# Designing a minibinder for a Janthinobacterium HPt domain

The target is an HPt domain-containing protein from Janthinobacterium.

Target sequence: MTQSYLMIAPPVLLAATGDDRELFCSLSQTFLDTAPALLARLEQAAGAGALTAFVHACHTLRGTTMLLGGHELSALLAELERQARRGEPPGAAPLQQVARLFALTCEEVRLSIANFQDIQ

Starting binder sequence: SKEEIERLMRLVKKYLEERKDLLGDEYDPEFSPLELFELVKRKIKTSTEFALEFIAFLYDKLSEEDAHKLVEALKQ

Here is the predicted structure of the unmutated complex.
């Protein structure tokens, strides 16, 4: 049975690790452990109008999201980063969309770890 | 090869000028490319958070082929 992913592409991270299943799971779990705080910093910076901190948080989260193969979330983060570099703070709707896509991304990362742990 | 690793790490060192936060106070701009390689290799083995962020940085800044070569070398 083939697992379907809408938010991530696990083969992207697996290839980046050199097909190392153990490293794949370790990096995926590290994303789950560390990325929520980064999202919180992103949201806090947006609420404070701190565009430099917002750009930094967007850039960092985008990089790790791209490594997961998360094309939709990474594209949204890139757009918000570009807008903020021009001095344009993010609107509430795009921020809500980031949070929605992030939650879906995390669910799929959890699933990918479980699926790789079942493979022997 | 050692020569290819040195070339890649010279590129990494250049790109690290805008991401000095990745290494924090462990970064020394006087490091040779190979000294930097050994530092990163050690950090990847001791911190999965560093490994995630640094590998993402490599794939962001280097070609996919070069990033892959460097990741394989760092895992050894």
């Amino acid at each position: 049975m083939t697992q379907s992913y809408l938010m991530i592409a696990p083969p992207v991270l697996l290839a980046a690790t050199g097909d190392d299943r153990e490293l794949f799971c370790s990096l995926s779990q590290t994303f789950l452990d560390t990325a929520p705080a980064l999202l919180a910093r992103l949201e806090q910076a947006a609420g404070a109008g701190a565009l430099t901190a917002f750009v930094h948080a967007c850039h960092t989260l985008r990089g790790t999201t791209m490594l997961l193969g998360g094309h939709e979330l990474s594209a949204l983060l890139a757009e918000l980063e570009r807008q903020a570099r021009r001095g344009e703070p993010p609107g509430a709707a795009p921020l809500q969309q980031v949070a929605r896509l992030f939650a879906l991304t995390c669910e799929e990362v959890r699933l990918s770890i479980a699926n790789f742990q079942d493979i022997q | 090869s050692k020569e290819e690793i040195e070339r890649l790490m010279r590129l990494v060192k250049k790109y690290l000028e805008e991401r000095k936060d990745l290494l924090g106070d462990e970064y020394d701009p006087e490091f040779s490319p190979l000294e930097l390689f050994e530092l990163v290799k050690r950090k990847i083995k001791t911190s999965t958070e560093f490994a995630l962020e640094f590998i993402a940085f490599l794939y962001d800044k280097l070609s996919e082929e070069d990033a892959h070569k460097l990741v394989e070398a760092l895992k050894q």

Every structure and outcome here is a computed prediction, untested by experiment.

## Round 1: Glu72 to Leu, Lys75 to Phe

Q: What happens when these charged residues in binder helix 4 turn hydrophobic?

A: Predicted affinity falls sharply, and no reliable pose emerges. Glu72 only brushes the target, but Lys75 hydrogen-bonds to the backbone of target Thr17 and forms a salt bridge with target Asp20. Phenylalanine's ring can do neither.

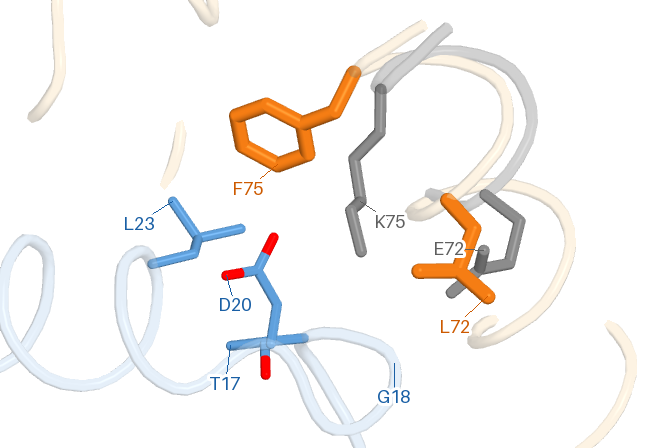
Lys75 to Phe and Glu72 to Leu near target Thr17 and Asp20, with old side chains gray, new ones orange and target residues blue. Only one of the repeated predictions is pictured each time, with dashes for its possible hydrogen bonds; the description keeps to bonds found in a majority of the models.

## Round 2: Leu52 to Thr, Tyr59 to Glu

Q: How does binder helix 3 fare with these more polar residues?

A: The modelled interaction gets much weaker, with no dependable placement. Leu52 normally nestles among target Leu27, Thr30, Phe31 and Thr64. Tyr59 lies against target Ala16 and Leu67 and hydrogen-bonds to the Ala16 backbone. Both replacements probably offer too little nonpolar surface.

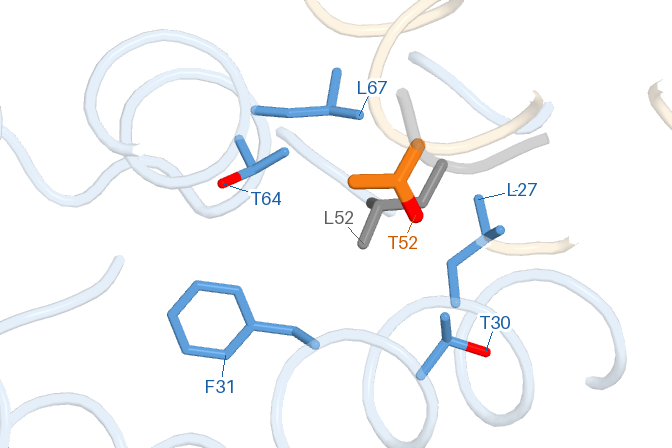
Leu52 to Thr beside target Leu27 and Phe31.

## Round 3: Met9 to Leu, Ile55 to Val

Q: What do conservative changes in binder helices 1 and 3 do?

A: They are expected to reduce affinity greatly. Position 9 has no lasting target contact either way, and Val55 meets target Leu67 as isoleucine does, so the contacts leave the loss unexplained.

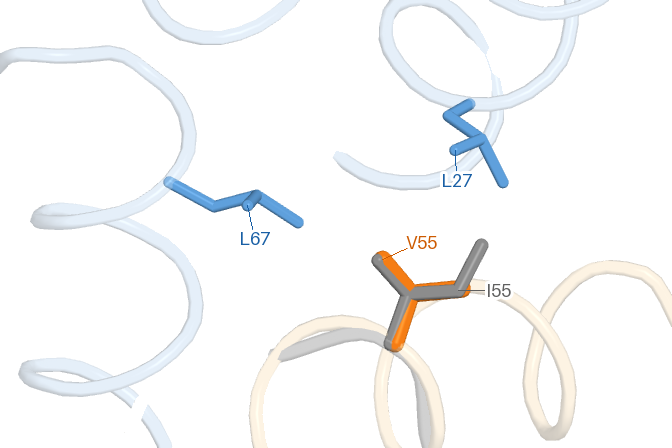
Ile55 to Val beside target Leu27 and Leu67.

## Round 4: Tyr59 to Ile, Asp60 to Trp

Q: Do hydrophobic replacements suit these neighbors in helix 3?

A: Predicted affinity drops steeply, and the pose becomes uncertain. Isoleucine lacks the ring and hydroxyl that Tyr59 brings to target Ala16. Tryptophan adds bulk where Asp60 grazes target His59 and Arg62. Either could be responsible.

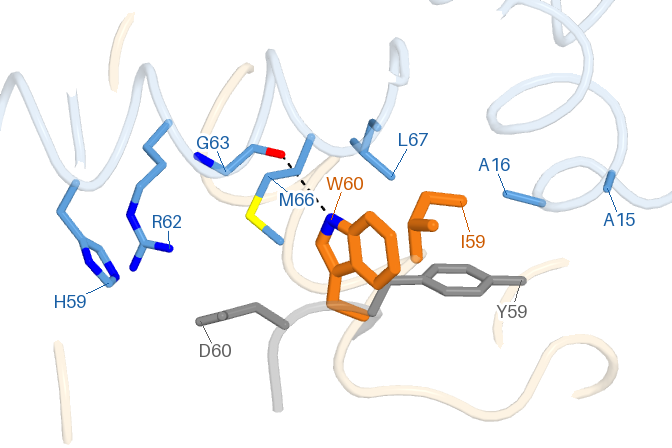
Tyr59 to Ile and Asp60 to Trp near target Ala16, His59 and Arg62.

## Round 5: Leu52 to Gly, Tyr59 to Phe

Q: What follows when helix 3 loses a side chain and a hydroxyl?

A: A far weaker modelled interaction follows, without a trustworthy pose. Glycine gives up the packing against target Leu27 and Phe31 and may loosen the helix. Phenylalanine cannot make tyrosine's side-chain hydrogen bond, though that cost is not isolated here.

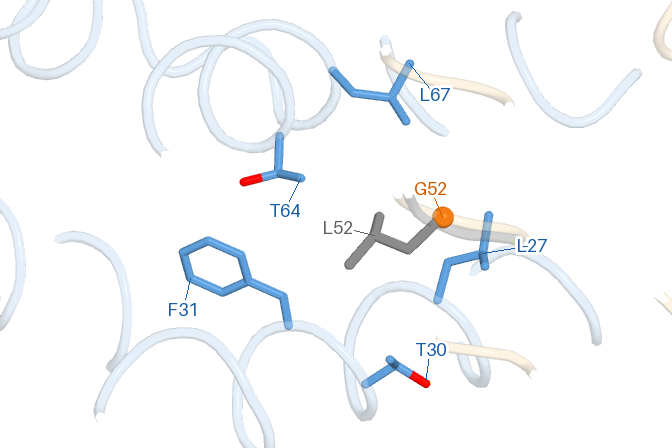
Leu52 to Gly beside target Leu27, Phe31 and Thr64.

## Round 6: Asp21 to Gln, Val71 to Trp

Q: How do larger residues fare in a binder loop and helix 4?

A: Expected affinity is much lower, and placement is unreliable. In the parent sequence, Asp21 only skims target His56, and Val71 skims target Ala16. Tryptophan may crowd that edge, but such faint contacts settle little.

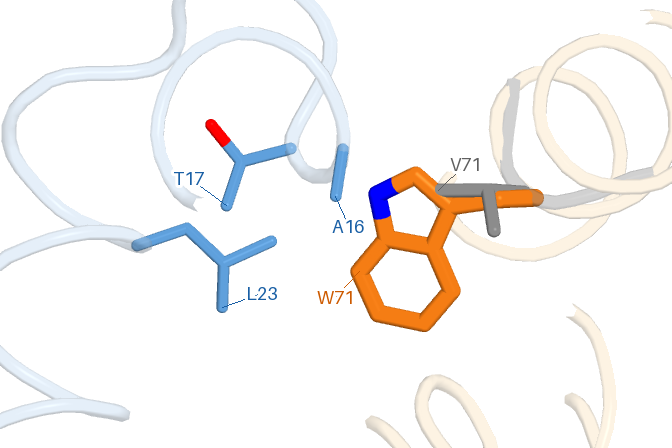
Val71 to Trp near target Ala16 and Thr17.

## Round 7: Ala56 to Leu, His68 to Leu

Q: What does extra leucine in helices 3 and 4 bring?

A: The modelled interaction weakens greatly. Ala56 rests on target Thr64, while Leu56 also reaches target Leu67. Position 68 stays peripheral, and binder Val71 gains target Thr17. However, binder Leu52 loses target Phe31 and Thr64, and binder Thr48 loses its packing on target Thr30. The larger residue at 56 may lever the helix away.

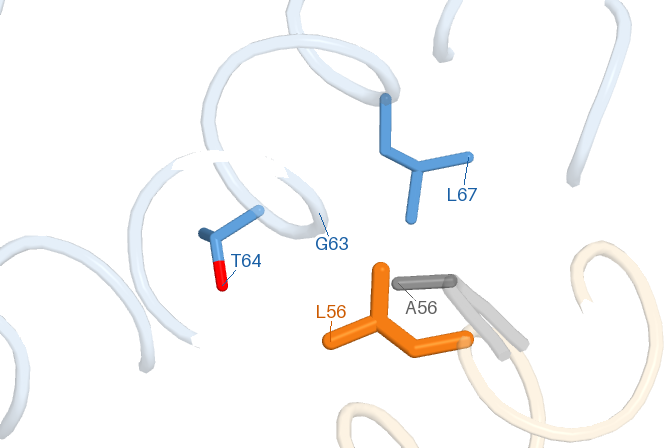
Ala56 to Leu beside target Thr64 and Leu67.

## Round 8: Ala51 to Gly, Tyr59 to Arg

Q: How does helix 3 respond to glycine and arginine?

A: Predicted affinity plunges, with no convincing pose. Ala51 hardly reaches target Leu27, but glycine may destabilize the helix. Arginine can donate hydrogen bonds, yet probably fits nonpolar target Ala16 and Leu67 less well than tyrosine's ring.

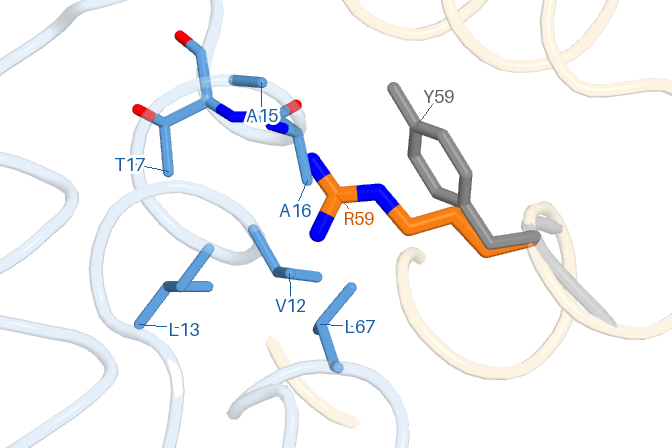
Tyr59 to Arg near target Ala16 and Leu67.

## Round 9: Glu49 to Asp, Asp60 to Leu

Q: What if one acid in helix 3 shortens and another turns nonpolar?

A: The pair is expected to reduce affinity. Glu49 lies against target Thr34, which the shorter aspartate only grazes. Leu60 gains packing on target Met66 but removes a negative charge near target Arg62, apparently a poor trade overall.

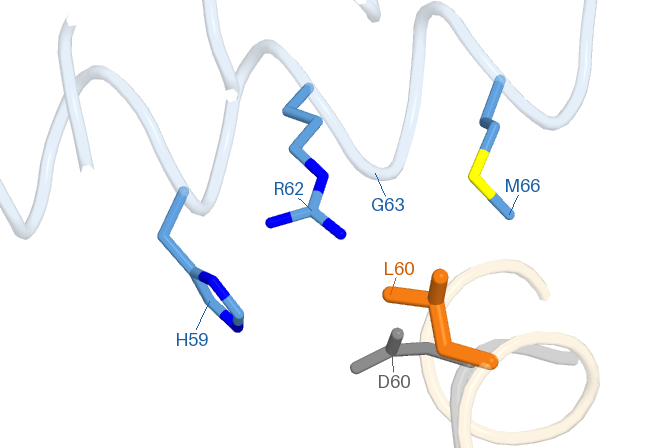
Asp60 to Leu near target Arg62 and Met66.

## Round 10: Thr48 to Lys, Glu72 to Tyr

Q: What comes of lysine in helix 3 and tyrosine in helix 4?

A: The modelled interaction gets stronger, and this becomes the parent sequence. Lys48 keeps threonine's packing on target Thr30 but loses its hydrogen bond. Glu72 brushes target Thr17 and Gly18, whereas Tyr72 makes no lasting contact. These contacts do not account for the gain.

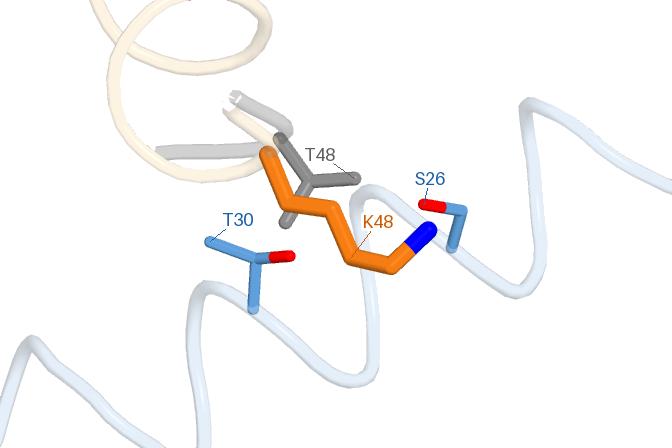
Thr48 to Lys beside target Ser26 and Thr30.

## Round 11: Glu49 to Leu, Leu52 to Gly

Q: What results from these changes a turn apart in helix 3?

A: Affinity is predicted to fall heavily, and the pose is unresolved. Leu49 replaces the glutamate resting on target Thr34, but the likelier cause is Gly52, which leaves nothing to fill the patch around target Phe31.

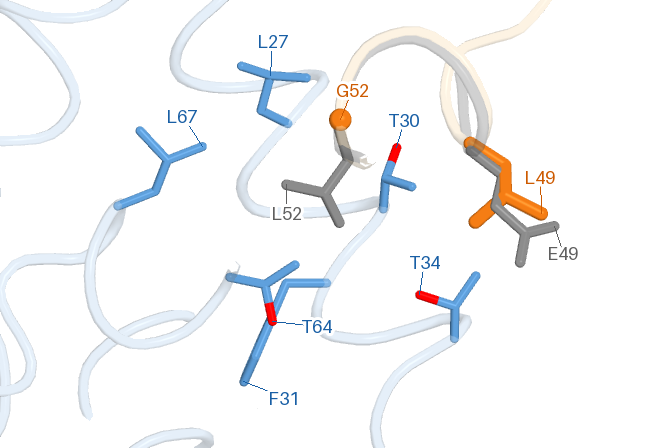
Leu52 to Gly and Glu49 to Leu near target Phe31 and Thr34.

## Round 12: Leu52 to Ser, His68 to Met

Q: How do serine in helix 3 and methionine in helix 4 fare?

A: The modelled interaction is far weaker, with no credible placement. His68 merely skims target Ala15, so suspicion falls on serine, which is small and polar where leucine covers target Leu27 and Phe31.

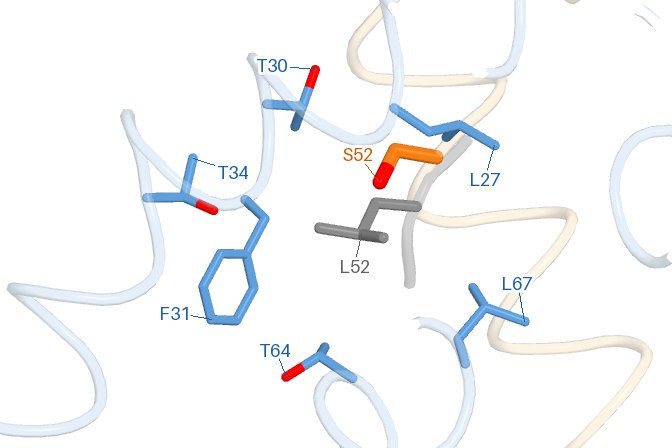
Leu52 to Ser beside target Leu27 and Phe31.

## Round 13: Ile55 to Val, His68 to Val

Q: What does valine do at both positions?

A: It is expected to reduce affinity substantially. Position 55 still meets target Leu67, and position 68 still brushes target Ala15. Since Val55 also appears in round 3, isoleucine's extra carbon may matter, though the contacts do not show it.

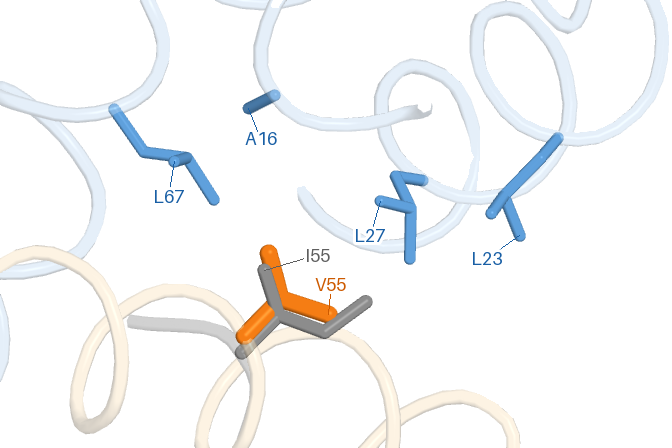
Ile55 to Val near target Leu27 and Leu67.

## Round 14: Asp60 to Ser, Lys75 to Pro

Q: What happens when helices 3 and 4 each lose a charge?

A: Predicted affinity declines steeply, leaving the pose in doubt. Asp60 only grazes target His59. Proline probably matters more, since it cannot reproduce lysine's bonds to target Thr17 and Asp20 and may distort the helix end.

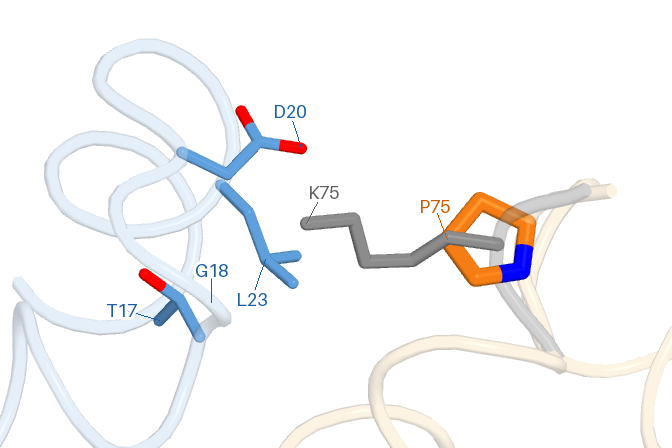
Lys75 to Pro near target Thr17 and Asp20.

## Round 15: Lys48 to Ser, Tyr72 to Glu

Q: What is the effect of revisiting these positions?

A: The modelled interaction is essentially unchanged, and the parent sequence stays. Ser48 keeps the packing on target Thr30 and adds a hydrogen bond, while Glu72 again brushes target Thr17 and Gly18. Neither Lys48 nor Tyr72 seems indispensable.

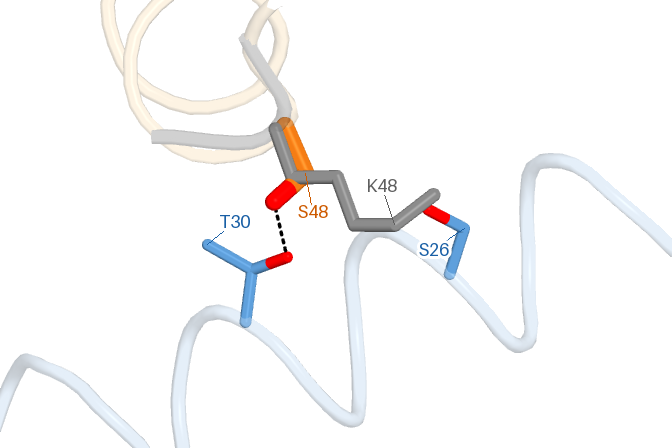
Lys48 to Ser beside target Ser26 and Thr30.

## Round 16: Ala51 to Ser, Lys75 to Glu

Q: What do a new hydroxyl and a reversed charge bring?

A: Expected affinity is far lower, and no dependable pose appears. Ala51 has little contact with target Leu27 to lose. Glu75 replaces lysine's salt bridge partner charge with one that should repel target Asp20.

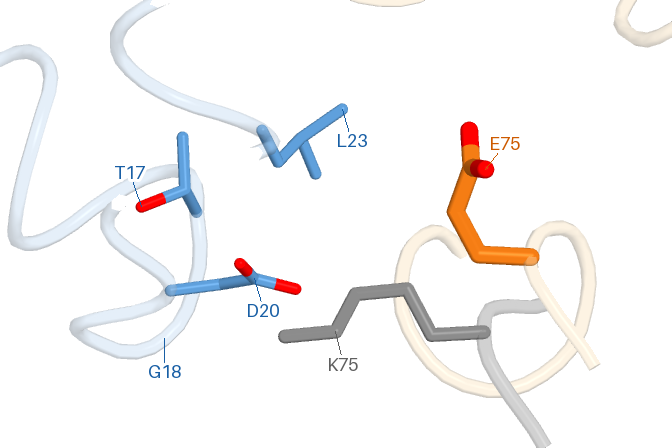
Lys75 to Glu near target Thr17 and Asp20.

## Round 17: Glu53 to Asn, His68 to Lys

Q: How do these polar changes in helices 3 and 4 fare?

A: They are expected to enhance affinity, and both enter the parent sequence. Asn53 lightly touches target Thr60 and Thr64, where glutamate has no lasting contact. Lys68 settles against target Ala15, which histidine only skims, perhaps using its long carbon chain. Binder Asp60 also gains a salt bridge with target Arg62. Neither change can be credited alone.

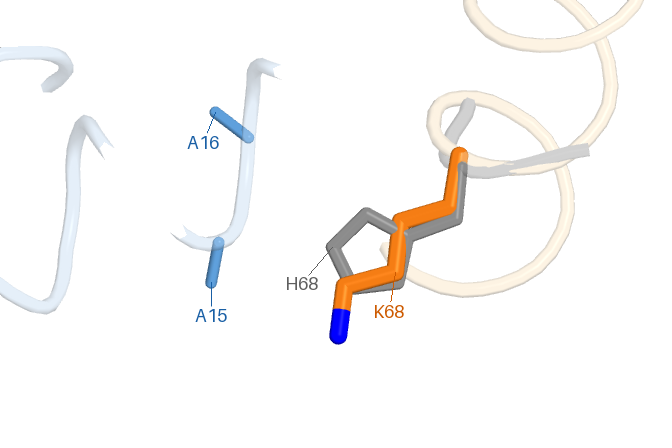
His68 to Lys beside target Ala15 and Ala16.

## Round 18: Leu52 to Ser, Ala56 to Thr

Q: What do hydroxyl side chains do mid-way along helix 3?

A: The modelled interaction gets much weaker. The pose shifts: Ser52 retains only target Leu27, and Thr56 leaves target Thr64 to graze Leu27. Binder Ala51 gains target Leu23, but binder Lys48, Glu49 and Ile55 lose their packing. The helix seems to slip without its leucine anchor.

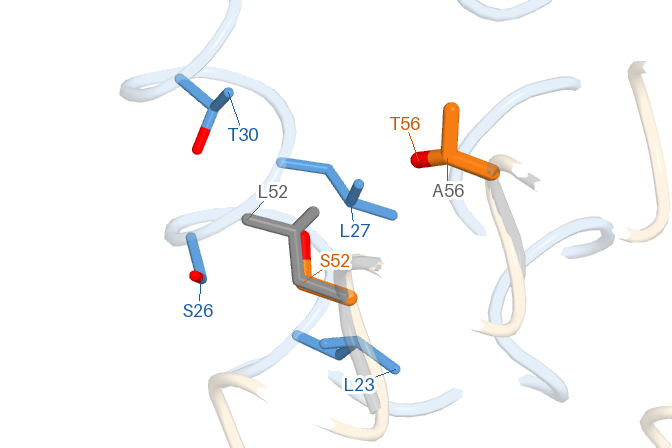
Leu52 to Ser and Ala56 to Thr near target Leu23, Leu27 and Thr30.

## What this target wants from a binder

The best design comes from round 17 and carries Thr48 to Lys, Glu53 to Asn, His68 to Lys and Glu72 to Tyr. Its interface is confidently modelled, and its predicted affinity is far above the start.

Final sequence: SKEEIERLMRLVKKYLEERKDLLGDEYDPEFSPLELFELVKRKIKTSKEFALNFIAFLYDKLSEEDAKKLVYALKQ

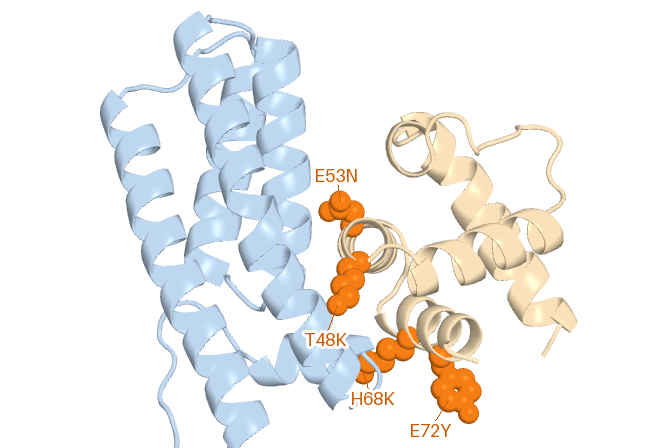
The final complex, with the target pale blue, the binder pale orange and changed side chains as orange spheres.

Because changes come in pairs, individual roles are inferences. The predictions favor a nonpolar core on binder helix 3: Leu52 against target Leu27 and Phe31, Ile55 against target Leu67, a small Ala56 against target Thr64, and Tyr59 combining ring packing with a hydrogen bond to the target Ala16 backbone.

Around that core, they favor binder Lys75 paired with target Asp20 and Thr17, and binder Asp60 bonded to target His59 and Arg62. Long side chains suit the edges, with binder Glu49 on target Thr34 and binder Lys68 on target Ala15. Binder positions 48 and 72 appear more flexible.

The predictions argue against small or polar residues at binder position 52, shortening Ile55, adding bulk at 56 or 71, replacing Tyr59, and removing the positive charge at 75.